Side-chain requirements of a minibinder against the peroxide stress protein YaaA

A protein surface that mixes aromatic and aliphatic side chains with charged ones poses a double problem, because a binder must cover the nonpolar groups without stripping water from polar groups that then find no partner. The site considered here, on the peroxide stress protein YaaA from Campylobacterota, was of this kind. All structures and effects on binding described below were predicted by computation, and none was measured.

The target sequence was: MHILFAPSEAKIQGGYESKIQFCFDIERRPILQKYDDVIKNGTLEEKLKLFGTKEPVEVDIFNSPTKKAIERYHGVAYEYLDYASLHPLHQEFIDNHLIIFSNLFGPLCARDLIPFYKLKQGEAVGGIKPEKFYAPLCKNLHLDSEILDLRAGYYEKFYKPAFAVKMKFIKNGKVVSHWAKAYRGMVLRQIAIHNIDSFKKLRDFTFEGLRLKEIISKKNEEIWVMEII

The starting design, an 84-residue minibinder, was: MDKEILRKFLKELRKEQEKLKVFLEENNLSAEEMEEEFFKFHKKGKKLVRKYARNNEDKEELAAILYKFFLEIFNFQFALLRKR

The binder faced the target with its second and third helices. Each trial altered the best design so far, termed the reference, and was judged against it.

The first trial made the substitution F38G in helix 2, where the binder's Phe38 had rested against Trp179 of the target. The complex bearing F38G was predicted to be much tighter than that of the starting design. Gly38 only grazed target Tyr80, but binder Ala31 now reached target His178 and Trp179. The large ring may have hindered the seating of the helix, and this variant became the reference.

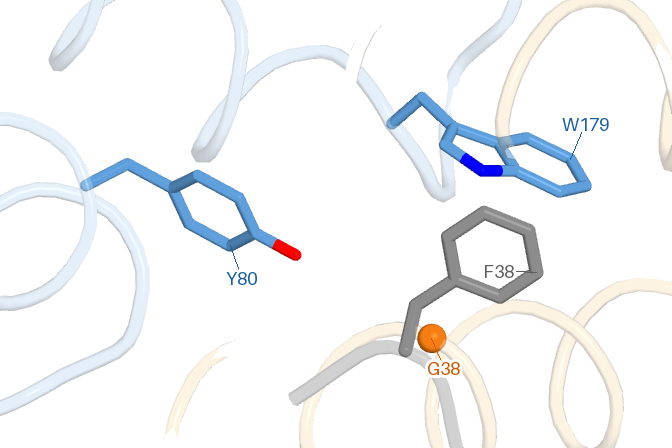
F38G beside target Tyr80 and Trp179, with the old side chain in gray, the new residue in orange and the target's residues in blue. Throughout, dashed lines are the polar contacts of just the one model drawn; a bond that most other predictions lack is treated as absent in the text.

The second trial, E35F, replaced a helix 2 glutamate that made only glancing contact with target Val76, His178 and Trp179. Carrying E35F, the binder was expected to bind more strongly than the reference. Phe35 lay firmly against those residues and against target Ala182, although binder Ala31 lost touch with His178. An aromatic ring probably suited this largely nonpolar patch better than a carboxylate, which is costly to remove from water. The substitution was kept.

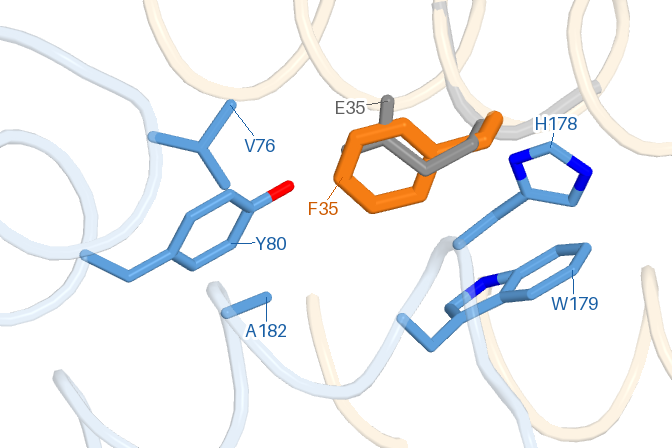
E35F with target Val76, Tyr80, His178, Trp179 and Ala182.

The third trial introduced F78N in helix 3, where the phenylalanine had nestled among target Lys171, Val176, Trp179 and Ile228. In this variant, predicted recognition of the target was far poorer than in the reference. Asn78 retained only Trp179, to which it formed a hydrogen bond, and the binder shifted on the target. A small amide apparently could not replace the broad nonpolar surface of the ring, so Phe78 stayed.

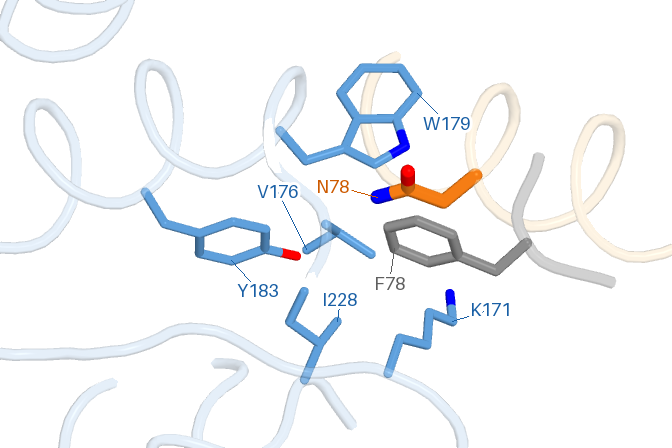
F78N with target Lys171, Val176, Trp179, Tyr183 and Ile228.

In the fourth trial, E60K reversed the charge of a helix 3 residue that had leaned on target His87 and formed hydrogen bonds to its backbone and to target His90. The variant looked like a much worse binder in the model and was set aside. Lys60 still touched His87, but the hydrogen bonds were gone. The likely reason was that this site called for a hydrogen-bond acceptor, a role that a lysine side chain cannot fill.

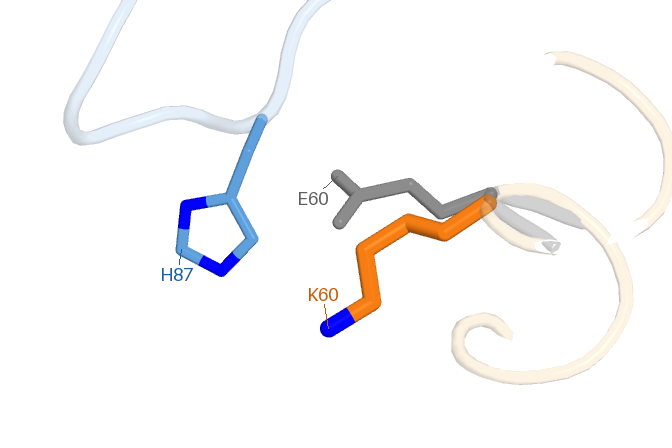
E60K beside target His87, with the old binder superimposed on the new pose.

The fifth trial combined A31Y, E32D and F74M. Binder Ala31 had touched target Trp179, binder Glu32 had touched target His178, and binder Phe74 had spanned target Tyr80, Trp179, Ala182, Tyr183 and Met186. The resulting complex was computed to be far looser than that of the reference. Tyr31 added contact with target Val176 and Asp32 stayed on His178, whereas Met74 kept only Trp179 and Tyr183. Thinner packing at position 74 was a plausible cause, but the substitutions were not tested separately, and none was retained.

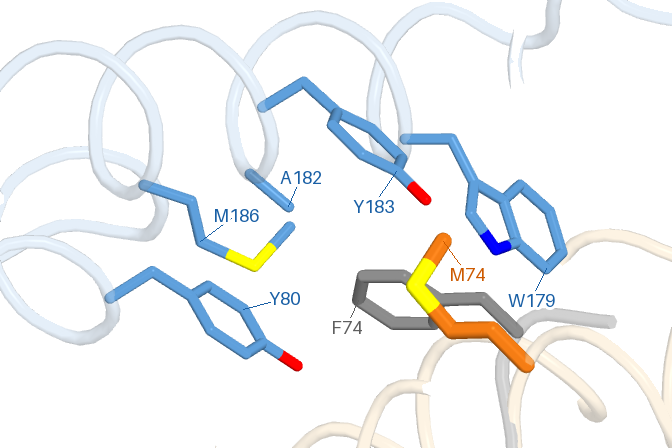
F74M with target Tyr80, Trp179, Ala182, Tyr183 and Met186.

The sixth trial, K46Q, altered a helix 2 lysine that had formed salt bridges with target Glu79 and Asp82 and a hydrogen bond to the Glu79 backbone. Carrying K46Q, the binder was predicted to bind about as well as the reference, which remained in place. Gln46 preserved the backbone bond and formed hydrogen bonds to both acidic side chains, suggesting that a neutral donor could stand in for the positive charge.

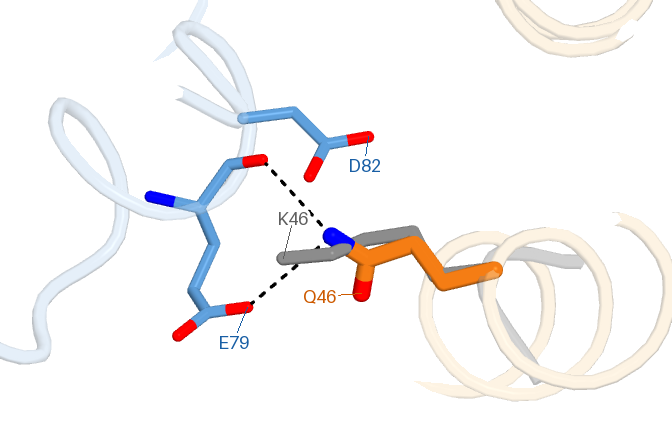
K46Q with target Glu79 and Asp82.

The seventh trial made L71F in helix 3, where the leucine had lain against target Met186, Glu208 and Gly209. Modelled recognition of the target was essentially equal to that of the reference. Phe71 met the same partners, while binder Tyr67 exchanged target Gln190 for Tyr80 and Arg189. The site seemed to accept either hydrophobic side chain without rewarding the larger one, and Leu71 was kept.

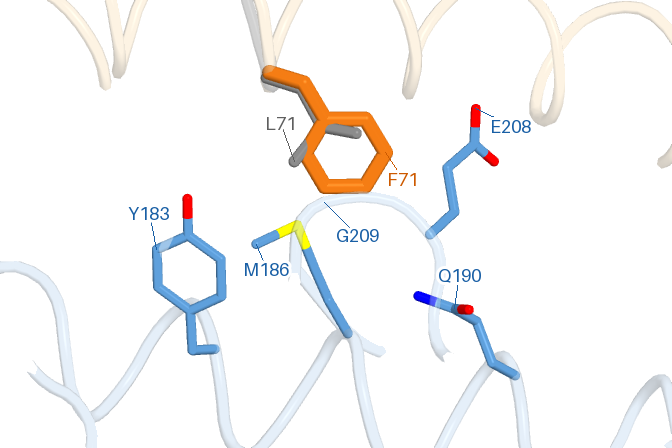
L71F with target Tyr183, Met186, Gln190, Glu208 and Gly209.

The eighth trial, F78K, returned to the ring that sat among target Lys171, Val176, Trp179 and Ile228. The variant looked, by prediction, like a far worse binder than the reference and was dropped. Lys78 lay along Trp179 and Ile228 and formed a hydrogen bond to target Tyr183, but the binder moved from its former position. As with asparagine, a new polar bond did not appear to compensate for the loss of a bulky hydrophobic group.

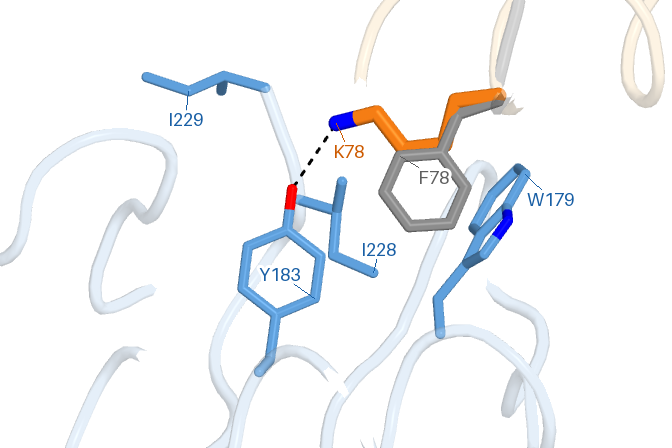
F78K with target Trp179, Tyr183, Ile228 and Ile229, the old binder overlaid on the new pose.

In the ninth trial, R82E reversed a charge near the binder's C terminus, where the arginine had touched target Asn172. The complex was expected to be about as tight as that of the reference. Glu82 rested against target Lys171 instead, without forming a salt bridge. Charge probably mattered little at this peripheral position, and the substitution was not carried forward.

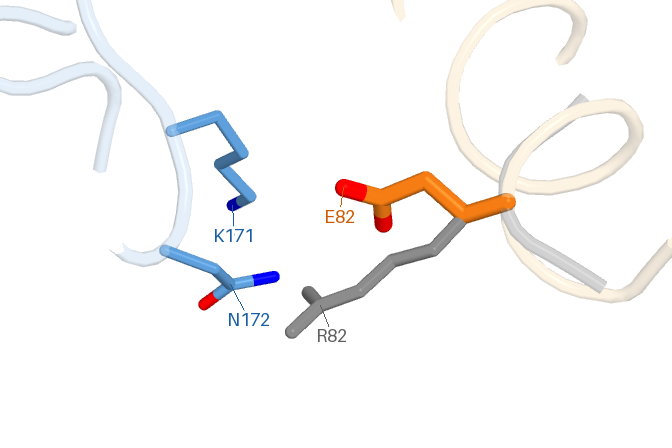
R82E with target Lys171 and Asn172, the old binder overlaid on the new pose.

The tenth trial placed N56Y at the beginning of helix 3, where the asparagine had contacted target Pro88. Carrying N56Y, the binder was predicted to be much the same in strength as the reference, which was retained. Tyr56 found no stable partner on the target, while binder Glu60 gained contact with target Ile193. The asparagine's contact with Pro88 therefore seemed dispensable.

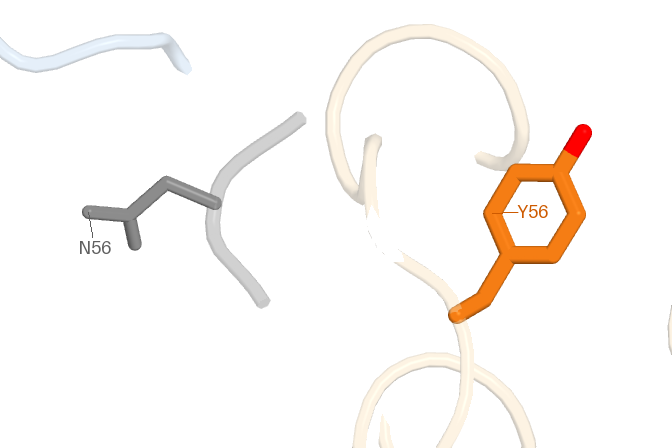
N56Y, with the old binder superimposed on the new pose and no target residue near enough to be drawn.

The eleventh trial, K59L, changed a helix 3 lysine that had rested on target Ser85. In this variant, computed recognition was poorer than in the reference. Leu59 made no lasting contact with the target, and the contacts of helix 2 around target His178 and Trp179 were rearranged. A long, flexible side chain with a polar tip may have suited this polar edge better than a shorter, branched hydrocarbon. Lys59 stayed.

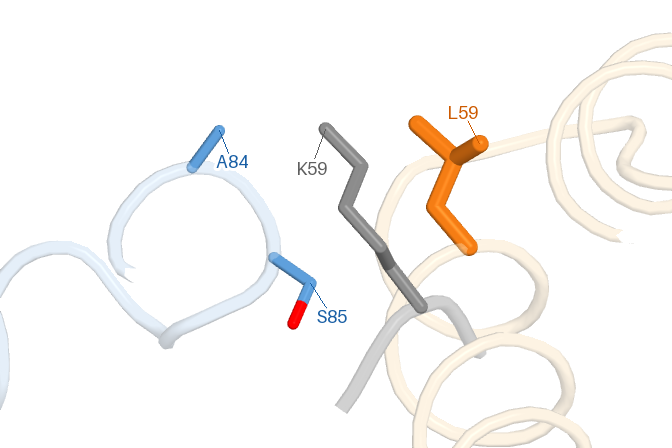
K59L with target Ala84 and Ser85.

The twelfth trial combined H42F, N56P and R82L. Binder His42 had lain against target Glu79 and Tyr80, with a hydrogen bond to the Glu79 backbone, while binder Asn56 and Arg82 had touched target Pro88 and Asn172, respectively. The variant looked like a better binder in the model and became the reference, with all three substitutions. Phe42 gave up the hydrogen bond but stayed on Tyr80, Pro56 met Pro88, and Leu82 only brushed Asn172. Binder Tyr67 also moved from target Gln190 to Tyr80. A less polar ring at position 42 could have helped, as could a proline stiffening the start of helix 3, but no single substitution could be credited.

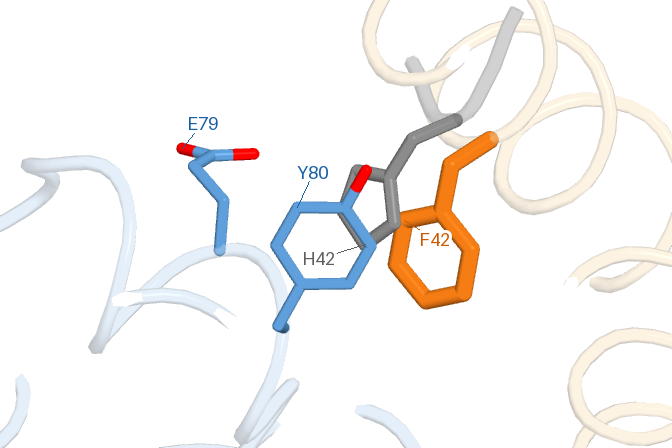
H42F with target Glu79 and Tyr80.

The thirteenth trial brought together F35N, N75M and L82Q. Binder Phe35 had covered target Val76, His178 and Trp179, binder Asn75 had formed a hydrogen bond to target Lys171, and binder Leu82 had skimmed target Asn172. The complex was predicted to be looser than that of the reference, and the set was discarded. Asn35 held only His178, bonding to its backbone, Met75 lay on target Ile229, and Gln82 remained marginal. Loss of the ring at position 35 fitted the earlier result with E35F, although the other substitutions may have contributed.

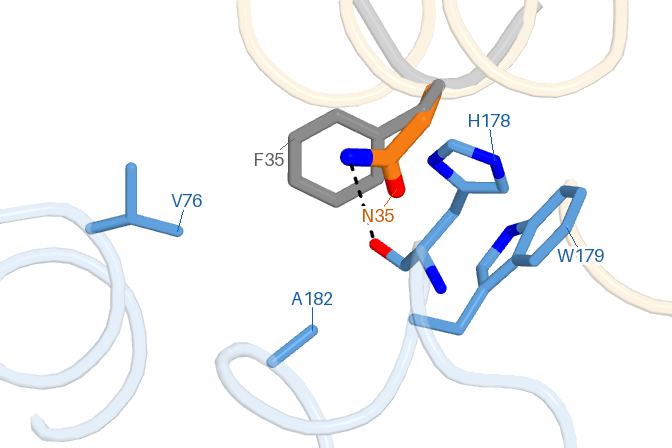
F35N with target Val76, His178, Trp179 and Ala182.

The fourteenth trial, P56V, replaced the binder proline that sat against target Pro88. Carrying P56V, the binder was expected to be far weaker than the reference, so Pro56 stayed. Val56 had no persistent target contact, the binder shifted, and its Glu57 and Lys59 parted from target His87 and Ser85, respectively. Separation from Pro88 could hardly explain this alone, since tyrosine had lost that contact harmlessly in an earlier background. Valine, branched at its beta carbon, may instead have disturbed the start of the helix.

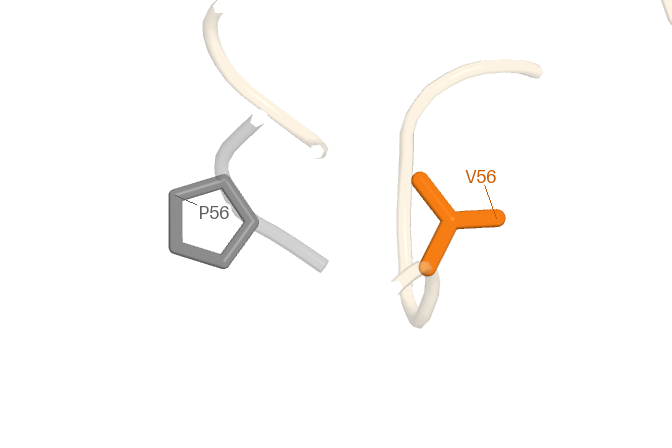
P56V, with the old binder overlaid on the new pose and no target residue close enough to be shown.

The fifteenth trial made F70V in helix 3, where the ring had pressed against target Tyr80 and Met186. Predicted recognition of the target was improved over the reference, and the substitution was kept. Val70 scarcely reached either residue, but binder Phe35, Phe42 and Leu71 gained contact with target Ala182, Glu79 and Met186, respectively. As at position 38, removing bulk may have let neighbouring side chains settle more closely.

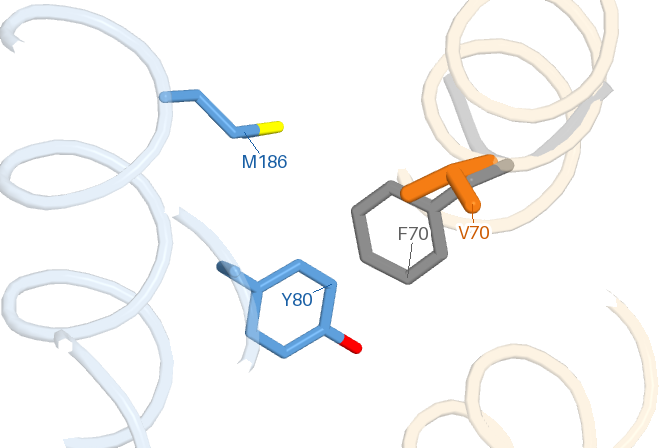
F70V with target Tyr80 and Met186.

This variant was the best design overall. It carried E35F, F38G, H42F, N56P, F70V and R82L, had a confidently modelled interface, and was predicted to bind far better than the starting design.

Its sequence was: MDKEILRKFLKELRKEQEKLKVFLEENNLSAEEMFEEGFKFFKKGKKLVRKYARNPEDKEELAAILYKFVLEIFNFQFALLLKR

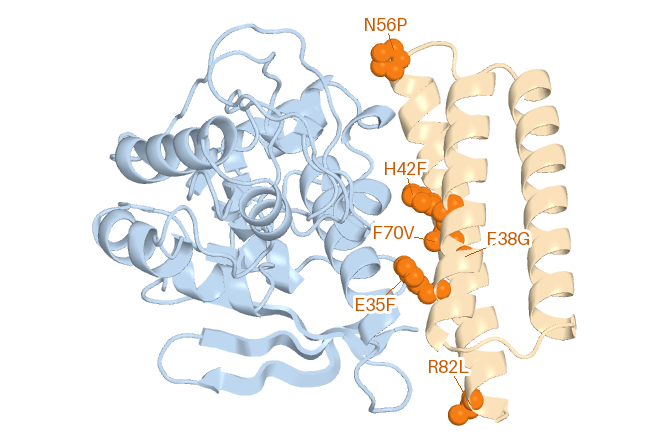
The whole final complex, with the target in pale blue, the binder in pale orange and the side chains that differ from the start as orange spheres.

Taken together, the predictions favored a hydrophobic core over target Trp179 and its neighbours, carried by phenylalanines at binder positions 35 and 78 and probably 74. They preferred smaller residues beside that core, glycine at 38 and valine at 70, and accepted either leucine or phenylalanine at 71. Binder Phe42, Pro56 and Leu82 were favored as a group. Around the core, the models favored an acceptor such as glutamate at position 60 for target His87 and His90, and lysine at 59 for target Ser85, while either a charged or a neutral donor at 46 served target Glu79 and Asp82. They weighed against polar side chains at binder positions 35 and 78, phenylalanine at 38 and 70, lysine at 60, leucine at 59 and valine at 56.